# Redesigning a minibinder against Halomonas cytochrome C

The target is cytochrome C from Halomonas.

Target sequence: MKQLITFPLITALPLMAALPASADGESLYQQNCSACHMVDGSGIQGAFPALTDSDFVAGDLEDLIRVVAYGRAGMPSFGEELASTELAEILGYIRETFNDTDTDLSASDIERLKVTATAKMGREE

Starting minibinder: PSEIEKYFEKLEELLAILKAGKGSEEDAEELLRTANRFGRYLHRIAAEGEISEEELQRYIDRTHEIIRDYFG

Predicted structure:
Amino acid sequence: MKQLITFPLITALPLMAALPASADGESLYQQNCSACHMVDGSGIQGAFPALTDSDFVAGDLEDLIRVVAYGRAGMPSFGEELASTELAEILGYIRETFNDTDTDLSASDIERLKVTATAKMGREE
Amino acid sequence: PSEIEKYFEKLEELLAILKAGKGSEEDAEELLRTANRFGRYLHRIAAEGEISEEELQRYIDRTHEIIRDYFG
Repeated sequence: MKQLITFPLITALPLMAALPASADGESLYQQNCSACHMVDGSGIQGAFPALTDSDFVAGDLEDLIRVVAYGRAGMPSFGEELASTELAEILGYIRETFNDTDTDLSASDIERLKVTATAKMGREE
Repeated sequence: PSEIEKYFEKLEELLAILKAGKGSEEDAEELLRTANRFGRYLHRIAAEGEISEEELQRYIDRTHEIIRDYFG
């Protein structure tokens, strides 16, 4: 008697593409910031300040958002190019990863802080 | 010229003006802003598969050399 050993057909489970292209803070930092500030946040002396061990980065969120959202000198503004959700992810990443600062930011926090940062700043170069 | 070549041409032009002593503070700031725009572009096209990670790093390294040539 011949027994045909048929291995079961590989059931093609539908591969749910359940991995949305989510942009987390690290990925957004790499795409938007790391070319200047370096992957490790060390920057380039004289040109791009270090983000690691930075009292400014770890400090007042309104001041940080003022620089990142509206730009300064050689740093372009990101407030119109990035969504508030993306800014929240980036700023949280920079503060937590480079400065050990626990940061709880939402898109609505970013929107509110952009308004208060505008009221606080002059657009002076 | 490719978009990459256009970016390097602009960076080298600004560097040349600045090193010749003919540039302003505005030109130095534009050099830095151009480097940021280029870095974001490079990361985007690497993510799209138009350049490799190795090419991305080489272009980023060359950009850093240009910046350091003027600033430090």

All structures and binding outcomes here are computed predictions, not measurements.

## Step 1: H64M and I67V

On the binder's third helix, H64 hydrogen-bonds to the backbone of target A35 and rests against target M38 and I44. Binder I67 touches target I44 and F48.

Here is the call for H64M with I67V: predicted binding is down. No reliable bound structure emerges. Methionine cannot reproduce histidine's hydrogen bond and valine has less reach than isoleucine, so either could be responsible.

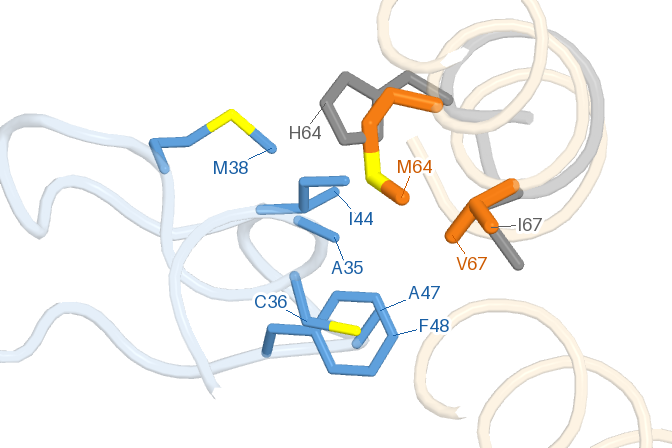
H64M and I67V near target A35, M38, I44 and F48, with old side chains gray, new ones orange and target residues blue. Throughout, dashed lines are the polar contacts of just the one model drawn; the text goes by what most predictions agree on, which may be fewer bonds.

## Step 2: L32Y and H64M

H64M now comes with a substitution on the second helix, where binder L32 lies against target A47, F48 and G74.

If this pair is applied, binding is expected to drop sharply. The binder's placement becomes uncertain. Tyrosine may be too bulky here, though losing the histidine could also contribute.

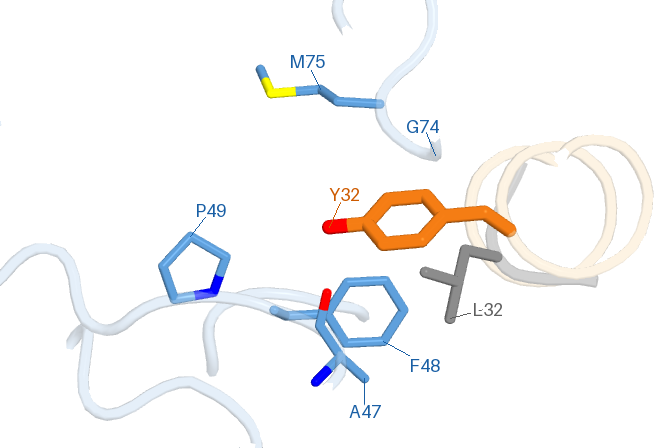
L32Y laid onto the earlier design's pose, near target A47, F48 and G74.

## Step 3: E29Y and L32Q

Binder E29, which touches target A73, becomes tyrosine. Binder L32, beside target A47, F48 and G74, becomes the similarly sized but polar glutamine.

The change helps predicted binding, and this becomes the working design. Y29 reaches both A73 and G74 on the target. Q32 stays against target F48 and G74 and adds a hydrogen bond to the backbone of target A47. Small residues leave backbone accessible, which plausibly suits both a flat ring and an amide.

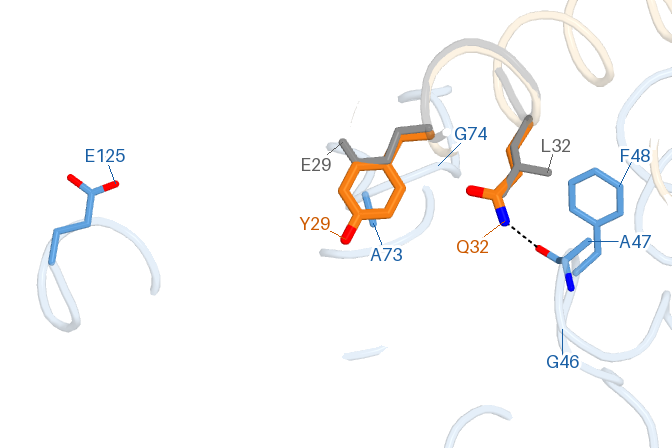
E29Y and L32Q with target A47, F48, A73 and G74.

## Step 4: R33E and H64I

Binder R33 hydrogen-bonds to the backbone of target A73, shares a backbone-to-backbone bond with target G74, and leans on G74 and P76. Binder H64 supplies the bond to target A35.

The call for R33E with H64I: predicted binding is far down. No dependable pose is found, perhaps because neither new side chain can donate a hydrogen bond.

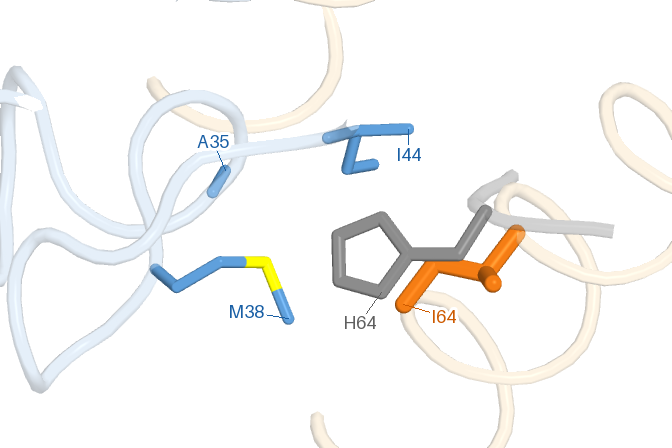
H64I superimposed on the earlier design's pose, beside target A35, M38 and I44.

## Step 5: Q32A, R33K and I67E

Binder Q32 and R33 bond to the target backbone at A47 and A73, while binder I67 covers target I44 and F48.

With all three replaced, binding is predicted to fall steeply. The complex cannot be modelled with confidence. Alanine removes the amide, lysine offers fewer bonding options than arginine, and glutamate brings charge to a hydrophobic patch. Any of these might hurt.

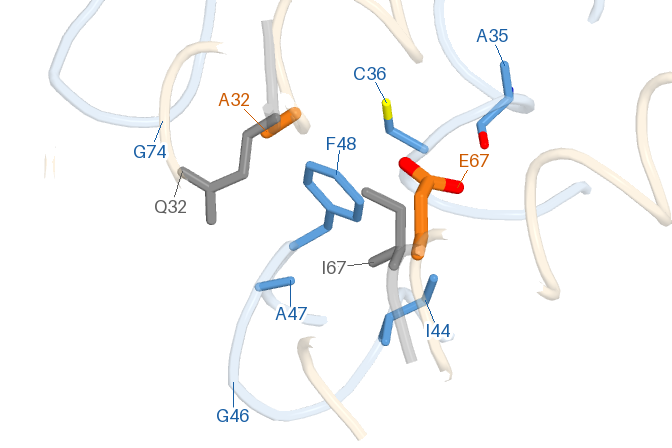
Q32A and I67E near target I44, A47, F48 and G74.

## Step 6: R68Q and F71E

Toward the end of the third helix, binder R68 rests on target I44, and binder F71 lies over target G46 and A47.

This change badly hurts predicted binding, leaving no trustworthy pose. A charged glutamate is probably a poor substitute for a ring lying over glycine and alanine, but its effect cannot be separated from that of R68Q.

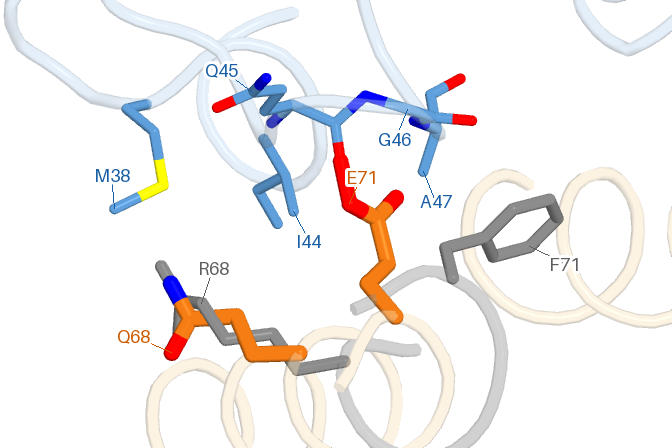
R68Q and F71E beside target I44, G46 and A47.

## Step 7: A35V

The binder's own A35, on the second helix, only grazes target C36 and F48. Valine makes this side chain larger and branched.

Here the call is that predicted binding is up, and A35V joins the working design. V35 sits against both target residues, and binder H43 gains contact with target Q30. The likely explanation is that valine fills a small hydrophobic gap.

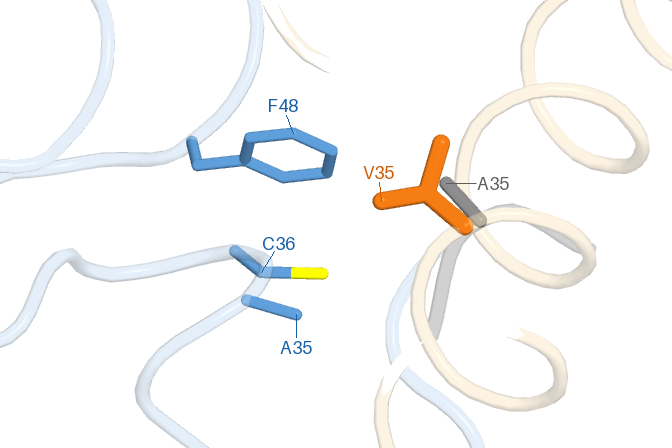
Binder A35V facing target A35, C36 and F48.

## Step 8: R44K and H64N

Binder R44 has no consistent contact with the target. Binder H64, bonded to target A35 and touching target M38 and I44, receives a smaller polar side chain.

If both substitutions are made, binding is expected to go down a long way. The model settles on no clear arrangement. Asparagine can donate a hydrogen bond but may lack histidine's reach and packing surface. R44K could also play a part.

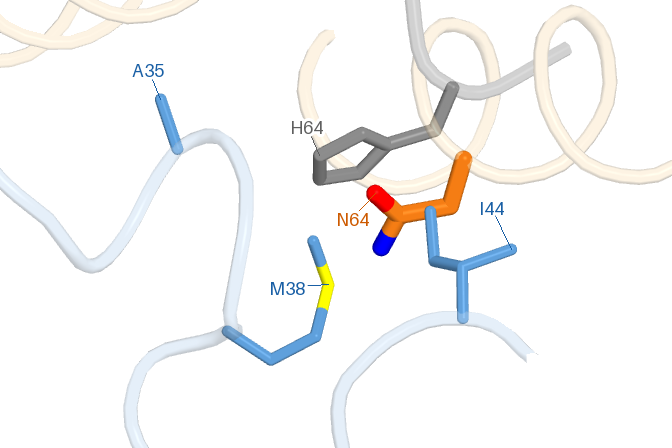
H64N near target A35, M38 and I44.

## Step 9: N36Y

Midway along the second helix, binder N36 hydrogen-bonds to the backbone of target N32 and touches target P76 and F78.

N36Y greatly hurts predicted binding. Tyrosine keeps the P76 and F78 contacts but loses the bond. Elsewhere, binder Q32 gains a bond to the backbone of target G74, while Y29 loses target G74, R33 its bond to target A73, and R40 its contact with target F78. Such scattered changes suggest that the large ring displaces the helix.

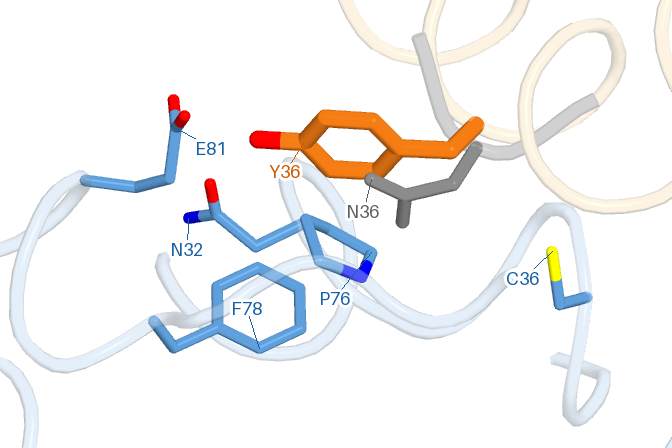
N36Y among target N32, C36, P76 and F78.

## Step 10: P1M and G72Q

P1 and G72 are the binder's two ends, and neither has a steady partner on the target.

The prediction for this pair: binding is up, so both substitutions are carried forward. M1 and Q72 make no consistent target contact in this model either, leaving the gain unexplained.

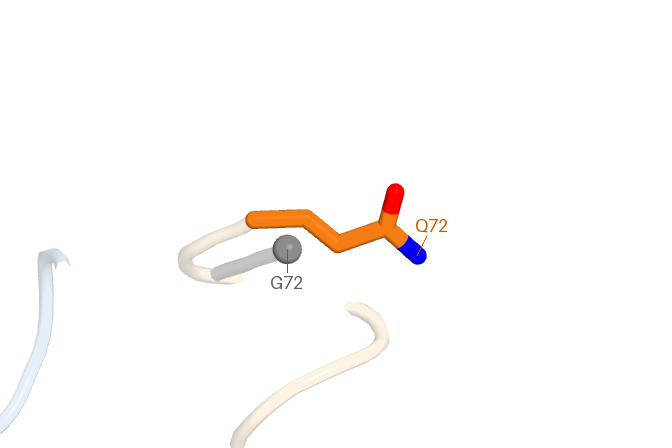
G72Q, with no target residue close enough to be drawn.

## Step 11: A20S, A28K and R37F

Binder A20 is on the first helix, and A28 and R37 are on the second. None regularly touches the target.

If the three substitutions are applied, binding is predicted to go down. K28 just brushes target G46, S20 and F37 find no partner, and binder I67 loses target F48. Lysine might nudge the interface out of position, but no single cause is isolated.

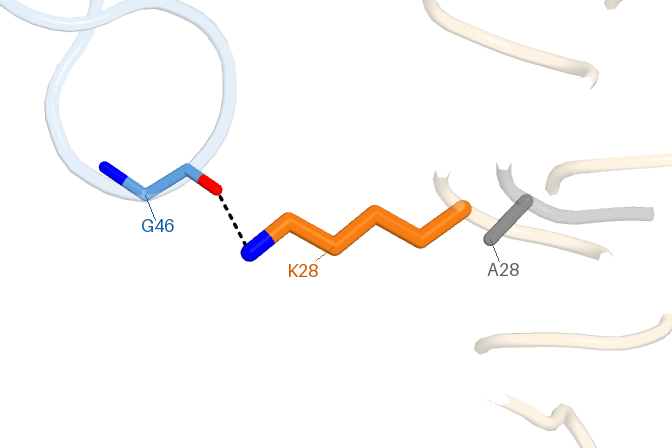
A28K next to target G46.

## Step 12: I17L and R37F

R37F is now paired with a substitution at binder I17, on the first helix. Neither original residue has a lasting target contact.

The change hurts modelled binding severely. Both new side chains stay off the target. Binder Q32 gains a bond to the backbone of target G74, but R33 loses its bond to target A73 and R68 leaves target I44. The effect seems indirect, possibly through altered helix packing.

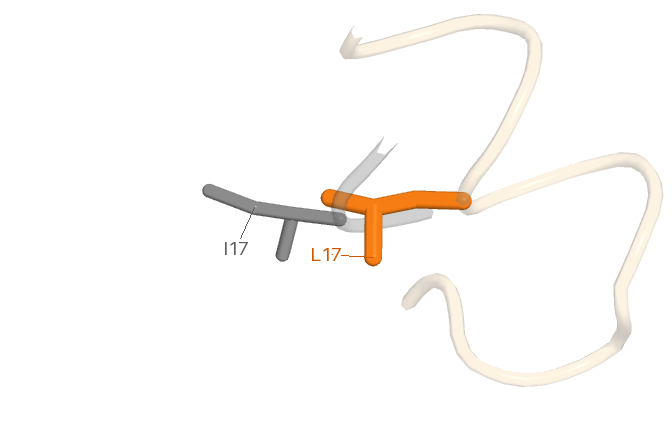
I17L, with no target residue near enough to show.

## Step 13: H43N and F71L

Binder H43 hydrogen-bonds to the backbone of target Q30 and lies against Q30 and Q31. Binder F71 covers target G46 and A47.

The call for these two: computed binding is down. N43 retains only target Q31, and L71 only target G46. Both smaller side chains appear unable to span what the rings covered.

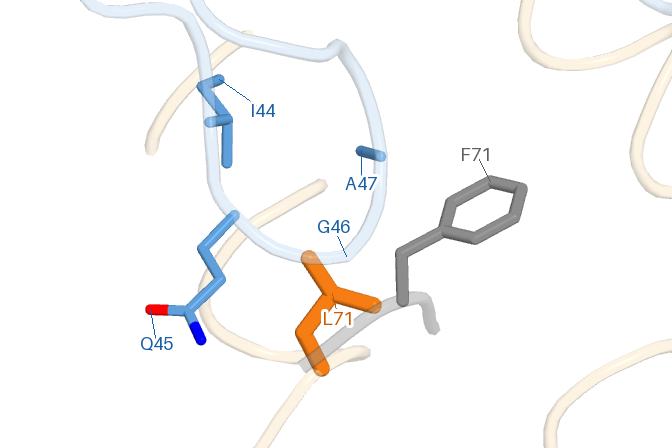
F71L beside target I44, Q45, G46 and A47.

## Step 14: G39S and R68K

Binder G39, on the second helix, makes glancing contact with target Q31 and A35. Binder R68 leans on target I44.

With these substitutions, binding is expected to fall heavily, and no convincing pose remains. Even serine may crowd the space at position 39, or lysine may preserve arginine's charge without its packing.

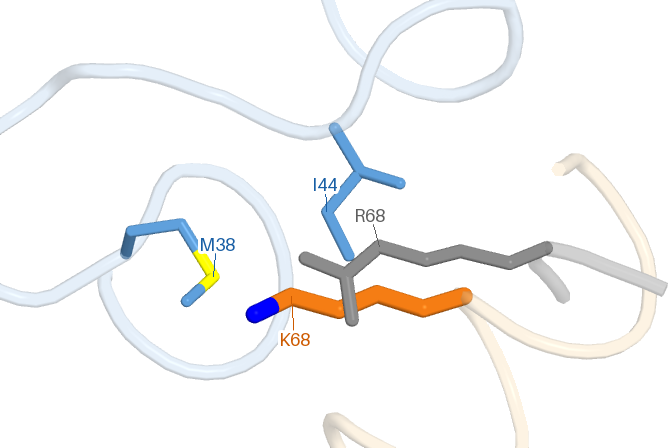
R68K near target M38 and I44.

## Step 15: V35L and F71M

Binder V35 fits against target C36 and F48, and binder F71 against target G46 and A47. Both replacements are hydrophobic.

The change does major harm to predicted binding, and the bound structure is unclear. Leucine could overfill a gap that suits valine, while methionine lacks phenylalanine's flat face.

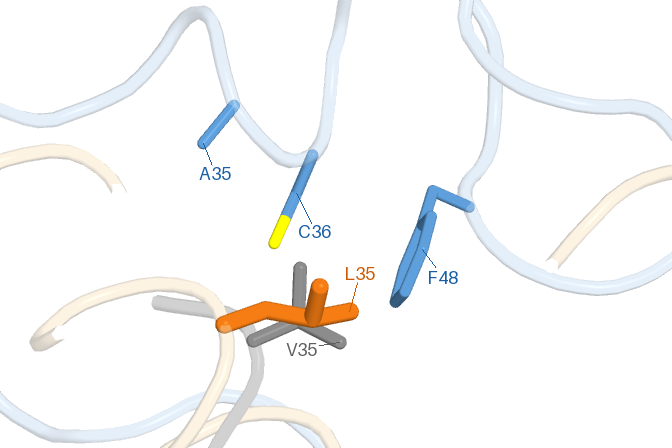
V35L facing target A35, C36 and F48.

## Step 16: N36G, R37F and D69A

Binder N36 gives up the side chain that bonds to target N32 and touches target P76 and F78. Binder R37 and D69 have no regular target contacts.

Here is the call for the trio: predicted binding is up, and all three enter the working design. G36 only skims target C36, F37 now rests on target P76, and A69 stays off the interface. Binder R33 picks up its backbone-to-backbone bond with target G74 again, while I67 loses target I44.

F37 found no partner in steps 11 and 12, so removing the neighboring side chain may let its ring reach the proline, although no substitution can take sole credit. The bond from position 36 looks dispensable here, pointing to bulk as the trouble with N36Y.

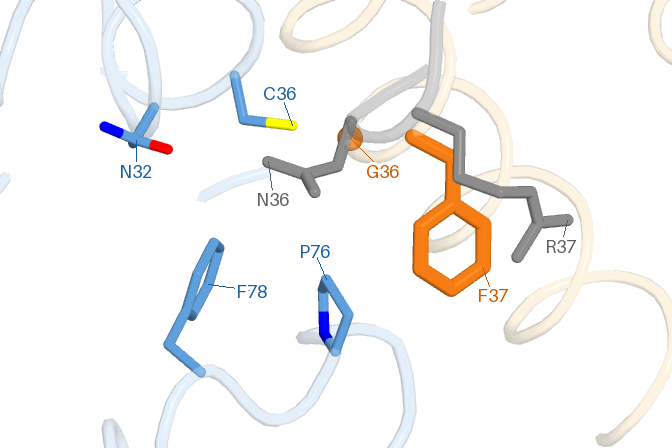
N36G and R37F with target N32, C36, P76 and F78.

## Step 17: Y29E, Q32L and V35A

Three binder positions return to their starting residues. Y29 touches target A73 and G74, Q32 bonds to target A47, and V35 sits against target C36 and F48.

If these reversions are applied, binding is predicted to drop sharply. E29 touches only target A73, L32 packs without the hydrogen bond, and binder A35 hardly reaches its partners. Binder R33 also loses its bond to target A73. New contacts from binder I60 to target A35 and from I67 to target I44 apparently cannot compensate.

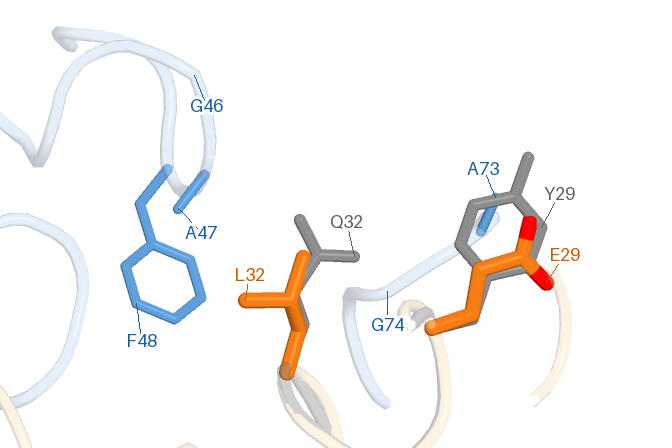
Y29E and Q32L near target A47, F48, A73 and G74.

## Step 18: Y29E and V35A

Binder Y29, over target A73 and G74, and V35, against target C36 and F48, revert again while Q32 stays.

This change hurts predicted binding, though less than in step 17. E29 keeps both contacts, binder A35 again falls short, and I67 regains target I44. The two variants differ only at position 32, which supports glutamine over leucine, probably for its hydrogen bond.

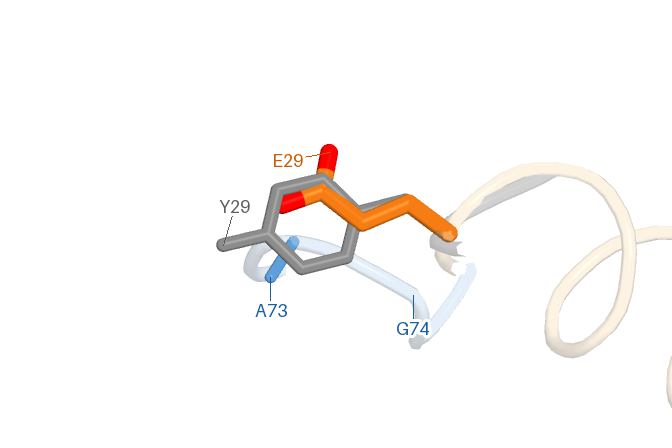
Y29E beside target A73 and G74.

## Step 19: Y29Q, I60F and Q72M

Binder Y29 covers target A73 and G74, and I60, on the third helix, lightly touches target A35. In the working design, binder Q72 now hydrogen-bonds to the backbone of target Q45.

The call for this set: predicted binding is far down, with no reliable pose. Losing the tyrosine ring, crowding position 60 and removing the terminal hydrogen bond are all possible causes.

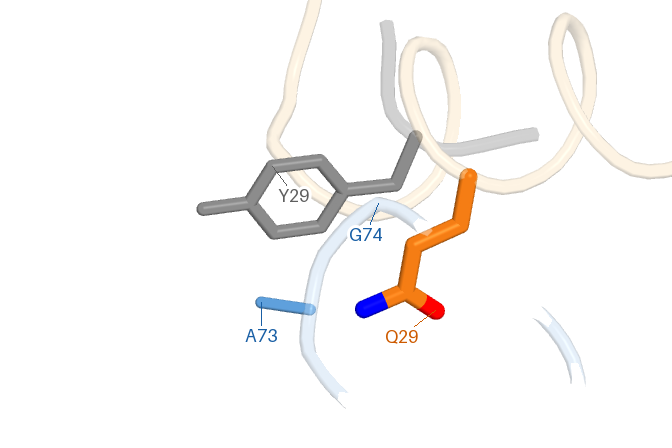
Y29Q beside target A73 and G74.

## The resulting design

The best design is the one from step 16, carrying P1M, E29Y, L32Q, A35V, N36G, R37F, D69A and G72Q. Its predicted binding is far better than the starting design's, and its interface is modelled with confidence.

Final sequence: MSEIEKYFEKLEELLAILKAGKGSEEDAYELQRTVGFFGRYLHRIAAEGEISEEELQRYIDRTHEIIRAYFQ

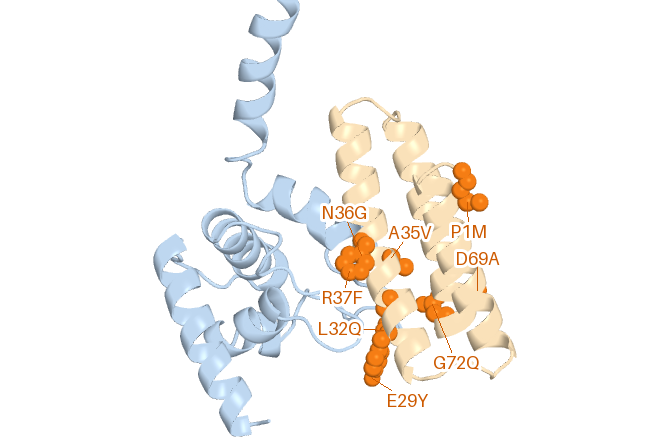
The final complex, with the target pale blue, the binder pale orange and side chains that differ from the start as orange spheres.

## What this target wants from a binder

The predictions favor side chains that hydrogen-bond to the target's exposed backbone. Binder Q32, R33, H43, H64 and Q72 reach target A47, A73, Q30, A35 and Q45, respectively. Binder R40, never varied, adds a hydrogen bond to target N32 and a salt bridge with target E81.

They also favor closely sized packing: valine at binder position 35 against target C36 and F48, isoleucine at 67 against F48, and arginine at 68 along target I44. Aromatic rings suit the target's small residues, with binder Y29 over A73 and G74, and F71 over G46 and A47. Binder F37 on target P76 is favored only in the combination with G36 and A69.

The predictions argue against a bulky residue at binder position 36 and a return to leucine at 32. With less certainty, because these substitutions came in groups, they also discourage replacing R33, H43, H64, R68 or F71, putting an acid at 67, and going larger than valine at 35 or glycine at 39.